Point mutations in a nanobody designed against a DUF5666 domain-containing protein

The target was a DUF5666 domain-containing protein, with the sequence: MTRHLLCLALLFGATASVQEQAQAVTTTQASIPGKGKYMGVIAKIDATKGVLGMKTKSGKPLMVKATAKTKVIIAGKPAKFSDLAVGDKIVVKGKLDKKKKVVIAALIASK

The starting nanobody, numbered sequentially along its chain, was: EVQLVESGGGLVQAGGSLRLSCVASGITISKAFMAWYRQPPGNERDWVATILGSAIDYADSVKGRFTVSRDNAKNTLYLQMNSLEPEDTATYYCWDGPNDIWGQGTLVTVSS

Co-folded model of the target and the binder:
């Protein structure tokens, strides 16, 4: 009986596996906290630096920075950051870095 | 190679005005995507204003009191600060977004 309770202590290891799944989900959610959706028209782009400036619908400037993980979609197809152009109407999903007022893009989509 | 030098800070009484300058080298101000930030004593750096072409946006705390402009001939970005309050006391920085370059800052102290 007592040694079977030690086997039940290994069920706490299985409980830890469930907690690892919950931690993985929580970590995934925490690694993209405050992810927002931003819409505007590209006003400037520096493809070499992976940076663009857009004007929102209200005319306000917003800087967007692409990373190696950023996905770019044009007309529903995978594309490169360098395929984006001034005048493109885009939707950006990413995290706002409030200290620099820059959106770190996870996704940049254009029609 | 990109350098930003802020100047124009100093001591001013509440209700007063001050104009800050950010002289740029290694970039062209007319094409720049730049911002002003400030760091109050003992606090983190806070966004003040962003300029992109003719588009300008301001933090709510400075709207109507602060104005961003530039002089392309002098390659200089300005921050005109009016109706200054003690809460505006900070070191002010200009920032070149694409290169992630900061100036050294200029201290503004607003006394009551």
């Amino acid at each position: 009986m007592t040694r079977h309770l030690l086997c039940l202590a290994l069920l706490f290891g299985a409980t830890a596996s469930v907690q690892e799944q919950a931690q993985a989900v929580t970590t995934t959610q925490a690694s993209i906290p405050g992810k927002g959706k931003y819409m505007g028209v590209i006003a400037k782009i520096d493809a070499t630096k992976g940076v663009l400036g857009m004007k929102t619908k209200s005319g306000k400037p917003l800087m967007v920075k692409a990373t190696a993980k950023t996905k770019v979609i044009i007309a529903g197809k995978p594309a490169k950051f360098s395929d984006l152009a001034v005048g493109d109407k885009i939707v950006v999903k990413g995290k706002l870095d409030k200290k620099k007022k820059v959106v770190i893009a996870a996704l940049i989509a254009s029609k | 190679e990109v350098q930003l030098v802020e100047s124009g800070g100093g001591l001013v009484q509440a209700g007063g005005s001050l104009r800050l300058s950010c002289v740029a080298s290694g970039i062209t101000i007319s094409k720049a995507f730049m911002a002003w930030y400030r760091q109050p004593p003992g606090n983190e750096r806070d966004w003040v204003a962003t300029i992109l072409g003719s588009a300008i946006d301001y933090a709510d705390s400075v709207k109507g009191r602060f104005t961003v402009s530039r002089d392309n001939a002098k390659n200089t970005l300005y921050l005109q600060m009016n109706s200054l309050e003690p809460e505006d006391t900070a070191t002010y920085y200009c920032w070149d977004g694409p290169n992630d370059i900061w100036g050294q800052g200029t201290l503004v102290t607003v006394s009551s």

All structures and effects on binding described here came from computational prediction, not laboratory measurement.

Relative to the starting nanobody, mutating proline 98 to isoleucine in CDR3 was predicted to improve binding greatly. Pro98 had rested only on target Met63, whereas Ile98 also reached target Lys44, Val51 and Leu52, probably burying more of this largely nonpolar strand surface. The mutant became the parent sequence.

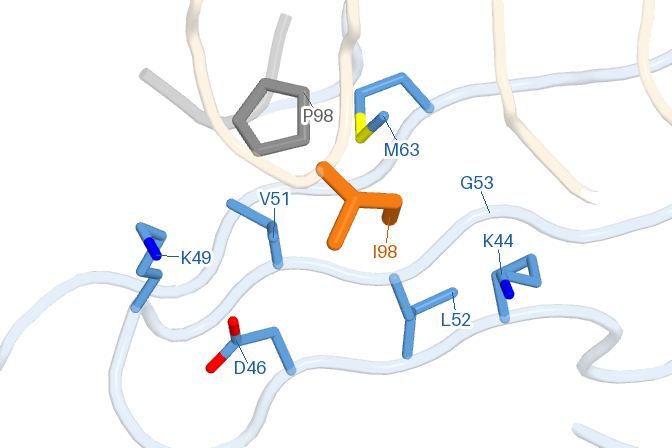
Proline 98 (gray) to isoleucine (orange), with target residues including Lys44, Val51, Leu52 and Met63 in blue. Only one of the repeated predictions is pictured each time, with dashes for its possible hydrogen bonds; some don't hold up in repeat predictions, and the text doesn't count them.

Predicted binding after mutating leucine 52 to isoleucine in CDR2 was much weaker than for the parent sequence. The side chain exchanged target Ala43 and Lys55 for Lys44 and Met63, while binder Phe33 left target Pro61 and Leu62 for Lys44, Val51 and Leu52. Branching nearer the backbone may have displaced the neighboring ring.

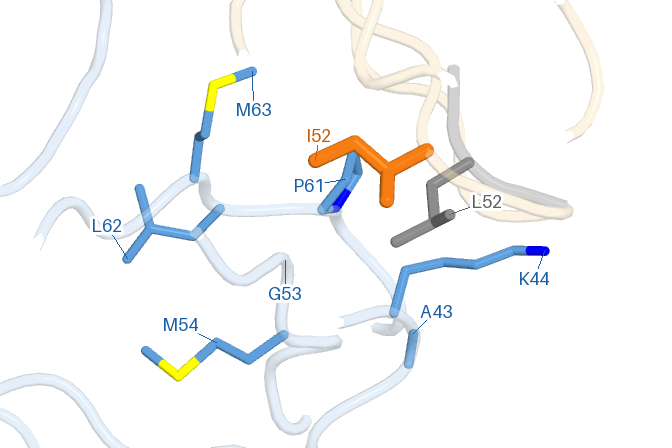
Leucine 52 to isoleucine, with target Ala43, Lys44, Pro61 and Met63.

Our model estimated that glycine 97 to alanine in CDR3 sharply diminished binding. Gly97 had only grazed target Met63. The added methyl group settled against that methionine, but binder Ile98 lost contact with it, suggesting competition for the same space.

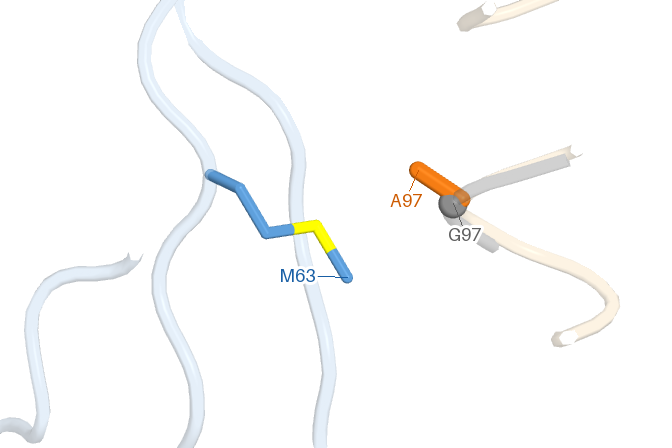
Glycine 97 to alanine, beside target Met63.

We assessed phenylalanine 33 to isoleucine in CDR1; the mutant was predicted to perform about like the parent sequence, which was retained. The ring had covered target Gly53, Pro61, Leu62 and Met63, while isoleucine reached only Met63. The contacts did not explain why this loss was tolerated.

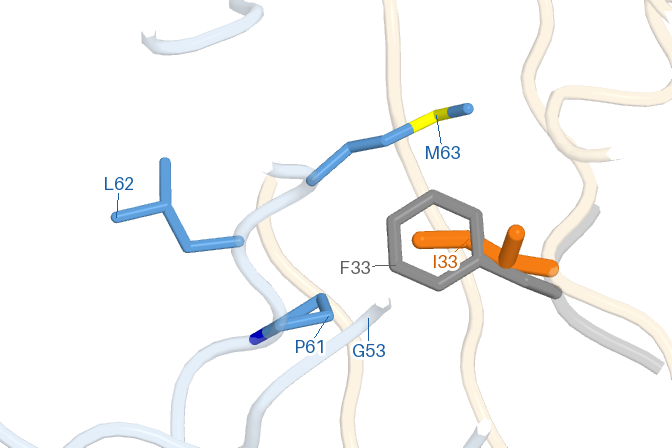
Phenylalanine 33 to isoleucine, with target Gly53, Pro61, Leu62 and Met63.

Combining serine 30 to aspartate with leucine 52 to isoleucine yielded a binder expected to grip less firmly than the parent sequence. Ser30 in CDR1 had no stable partner, and Asp30 merely brushed target Lys44. Binder Ile52 and Phe33 rearranged as they had with the isoleucine alone, which probably accounted for the decline.

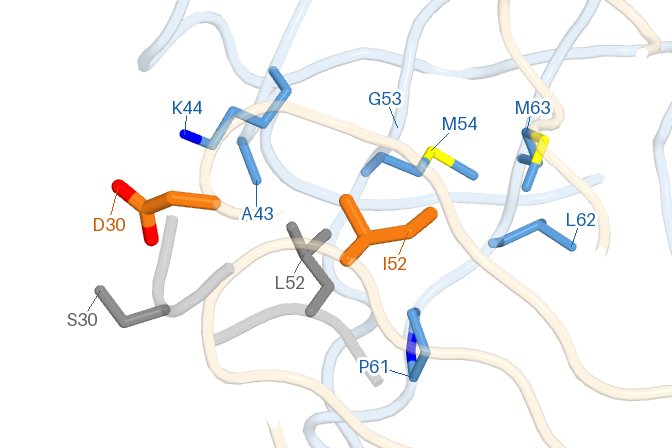
Serine 30 to aspartate and leucine 52 to isoleucine, with target Lys44, Gly53, Pro61 and Met63.

Relative to the parent sequence, phenylalanine 33 to methionine with leucine 52 to isoleucine was predicted to bind better. Met33 lay against target Lys44, Val51, Leu52, Gly53 and Met63, giving up the ring's contacts with Pro61 and Leu62. Binder Ile52 again met target Lys44, Gly53, Pro61 and Met63. Since Ile52 alone had been very unfavorable, methionine made the difference in this pairing, perhaps because a flexible chain fitted beside isoleucine better than a rigid ring. Both mutations were carried forward.

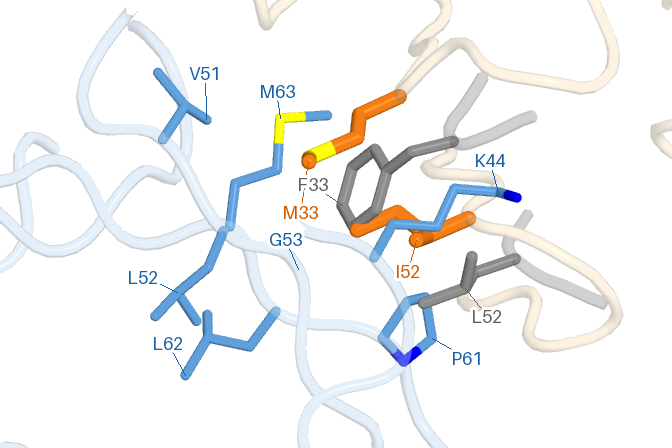
Phenylalanine 33 to methionine and leucine 52 to isoleucine, with target Lys44, Val51, Pro61 and Met63.

Computed binding after mutating asparagine 99 to valine and aspartate 100 to lysine was far weaker. In the parent's CDR3, Asn99 had hydrogen-bonded to target Lys49, and Asp100 had formed a salt bridge with target Lys100. The mutant could not be placed reliably, so its contacts were unknown, but removing these partners and adding positive charge near lysines was a plausible cause.

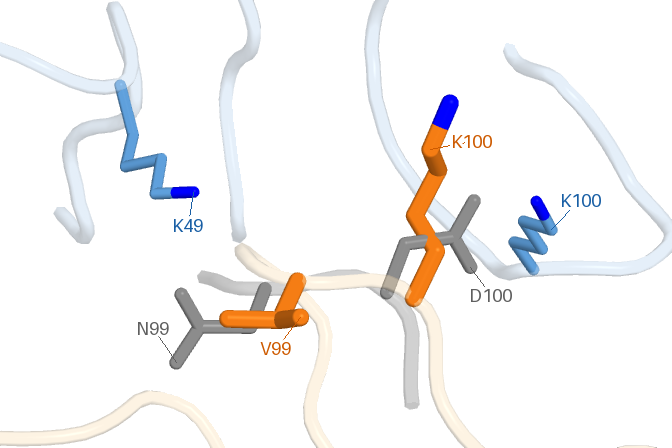
Asparagine 99 to valine and aspartate 100 to lysine, superimposed on the parent's pose, with target Lys49 and Lys100.

Our model estimated that glycine 97 to alanine, now in the parent sequence containing Met33, diminished binding. Alanine again pressed on target Met63, which glycine had scarcely touched. This time binder Met33 lost its hold on that residue, again consistent with crowding.

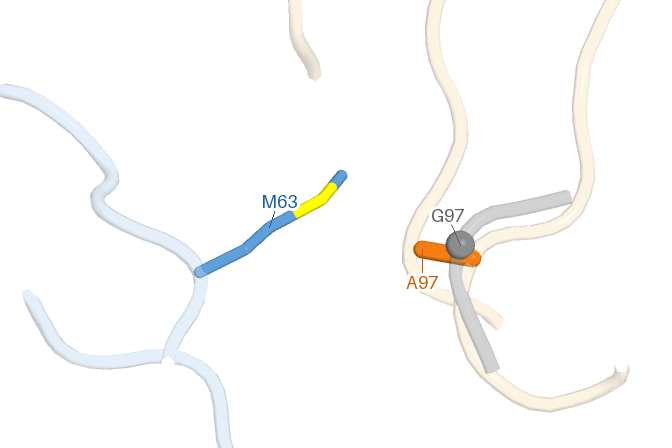
Glycine 97 to alanine, shown with target Met63.

We assessed isoleucine 98 to glutamine with aspartate 100 to tyrosine; the mutant was predicted to fall far short of the parent sequence. Ile98 had by now been lying against target Asp46 and Lys49, whereas Gln98 only skimmed target Lys44. Tyr100 replaced the salt bridge with packing against target Met63, Lys100 and Val102. The nanobody also docked differently, and neither mutation could be blamed individually.

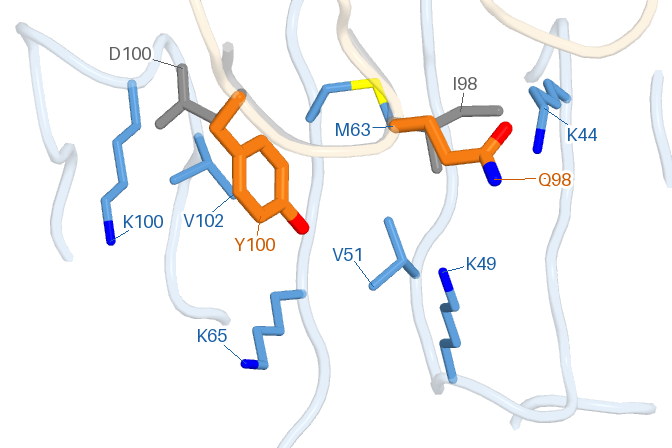
Isoleucine 98 to glutamine and aspartate 100 to tyrosine, with the parent superimposed on the new pose near target Lys44, Met63, Lys100 and Val102.

Threonine 50 to arginine with asparagine 99 to aspartate yielded a binder modelled to hold the target less firmly than the parent sequence did. Arg50 in CDR2 kept threonine's contact with target Pro61 and added hydrogen bonds to the backbone of target Pro61 and Lys101. Asp99 turned the hydrogen bond to target Lys49 into a salt bridge, while binder Ser30 lost a backbone hydrogen bond to target Lys44. The new interactions may not have repaid the cost of stripping water from charged groups.

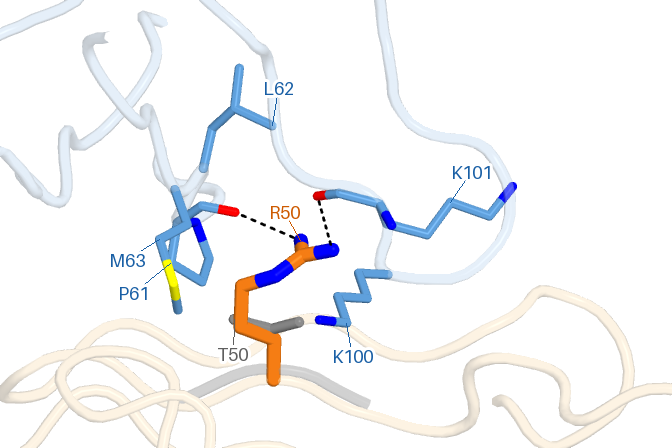
Threonine 50 to arginine, with target Pro61, Met63 and Lys101.

Relative to the parent sequence, serine 54 to aspartate with isoleucine 98 to proline was predicted to bind better. Ser54 in CDR2 had made no lasting contact, but Asp54 formed a salt bridge with target Lys55. The restored Pro98 kept isoleucine's contacts with target Asp46 and Lys49 and added Val51, a different setting from its original place on Met63. Charge pairing, loop fit or both may have contributed, and both mutations entered the parent sequence.

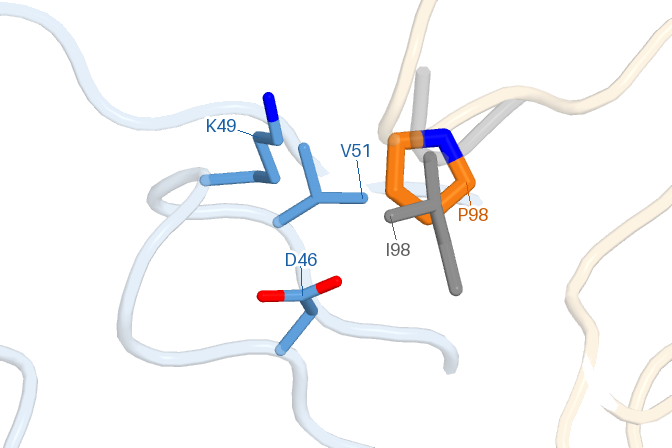
Isoleucine 98 to proline, with target Asp46, Lys49 and Val51.

Modelled binding after mutating glycine 97 to proline and aspartate 100 to alanine was much weaker. Pro97 moved onto target Met63, and Ala100 could not keep the salt bridge to target Lys100. Binder Trp95 lost target Met63 and Val102, and binder Asn99 lost its bond to target Lys49, suggesting a wider disturbance of CDR3 that new salt bridges elsewhere did not offset.

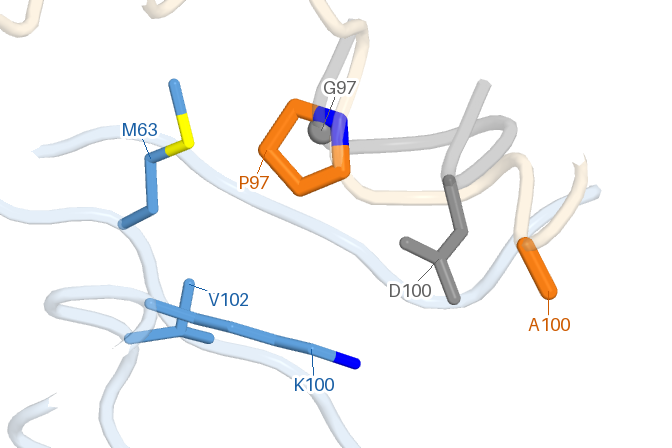
Glycine 97 to proline and aspartate 100 to alanine, with target Met63, Lys100 and Val102.

Our model estimated that methionine 33 to phenylalanine with proline 98 to phenylalanine greatly diminished binding. Phe33 returned to target Gly53, Pro61, Leu62 and Met63. Phe98 left target Asp46 and Lys49 and occupied much of the surface Met33 had covered. Binder Ile52 and Trp95 both came away from target Met63, so the rings may have overfilled the space around it.

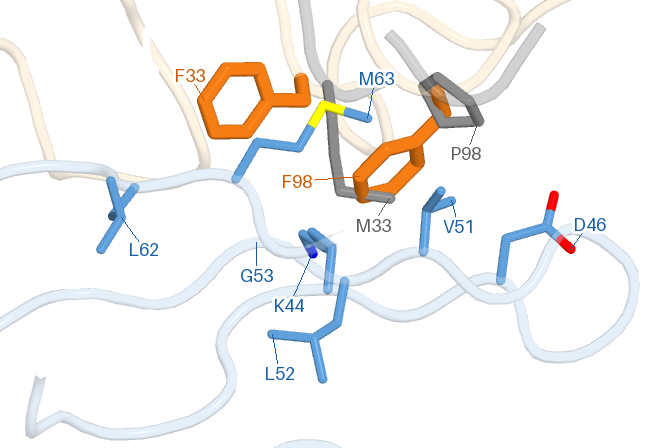
Methionine 33 and proline 98 each to phenylalanine, with target Lys44, Val51, Gly53 and Met63.

We assessed isoleucine 56 to methionine in CDR2; predicted binding roughly matched that of the parent sequence, and the mutation was not kept. Isoleucine had lightly touched target Pro61, and methionine made similarly glancing contact with target Lys60 and Pro61, consistent with a peripheral position.

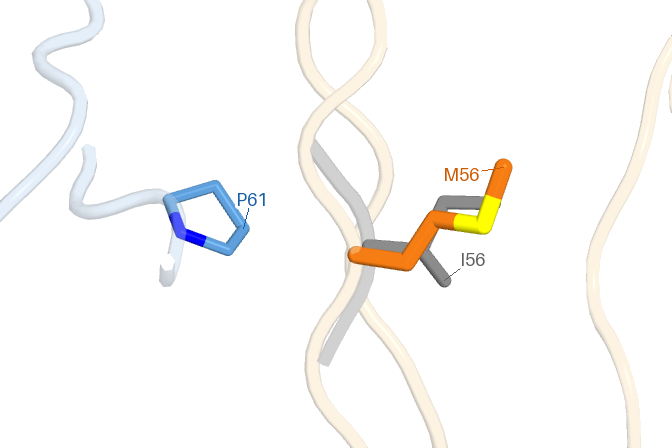
Isoleucine 56 to methionine, beside target Pro61.

Isoleucine 52 to tryptophan with tryptophan 95 to tyrosine yielded a binder expected to grip far less firmly than the parent sequence. Ile52 had fitted against target Lys44, Gly53, Pro61 and Met63, and Trp95 in CDR3 had spanned target Met63, Lys100 and Val102. No dependable arrangement emerged for the mutant, so excess bulk at position 52 and reduced coverage at 95 remained only possible explanations.

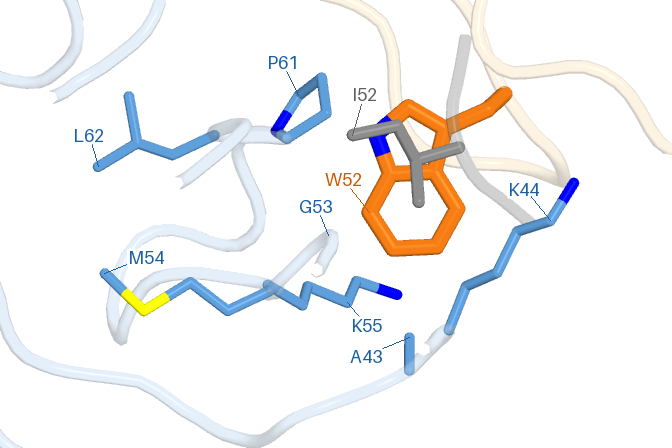
Isoleucine 52 to tryptophan, with target Lys44, Gly53, Lys55 and Pro61.

Relative to the parent sequence, serine 30 to leucine with glycine 97 to proline was predicted to bind much worse. Leu30, like serine, hardly reached target Lys44. Pro97 lay against target Met63 while binder Trp95 lost that contact, echoing the other replacements of this glycine, although proline was not tested alone.

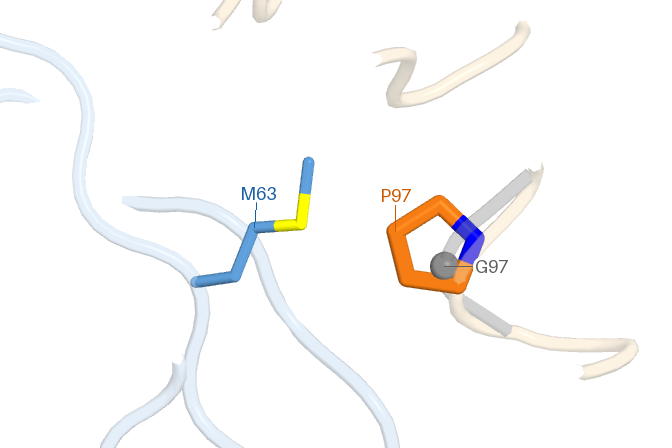
Glycine 97 to proline, beside target Met63.

The best design carried phenylalanine 33 to methionine, leucine 52 to isoleucine and serine 54 to aspartate, with position 98 back at proline. It was predicted to bind far better than the starting nanobody, through a confidently modelled interface.

Its sequence was: EVQLVESGGGLVQAGGSLRLSCVASGITISKAMMAWYRQPPGNERDWVATIIGDAIDYADSVKGRFTVSRDNAKNTLYLQMNSLEPEDTATYYCWDGPNDIWGQGTLVTVSS

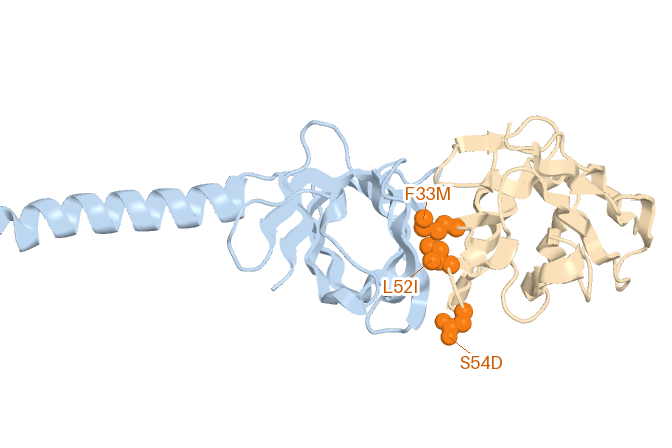
The final complex, with the target pale blue, the binder pale orange and side chains differing from the start as orange spheres.

Overall, the predictions favored close nonpolar packing over target Val51, Gly53, Pro61 and Met63. Flexible Met33 paired with branched Ile52 supplied much of it, alongside the broad ring of binder Trp95 and a nonaromatic, nonpolar residue at 98, isoleucine or proline depending on its neighbors. Around this patch, the favored design met target lysines with acidic or polar groups: binder Glu44, Asp54, Asp57, Asn99 and Asp100 paired with target Lys99, Lys55, Lys60, Lys49 and Lys100, respectively. Framework Tyr37 and Trp47, never mutated, lay against target Lys100 and Lys101.

The predictions disfavored replacing binder Gly97, which always cost another residue its contact with target Met63, and pairing Ile52 with Phe33. Double mutants that removed Asp100, placed arginine at 50, or introduced aromatic rings at 52 or 98 also fared poorly, although those effects were not isolated.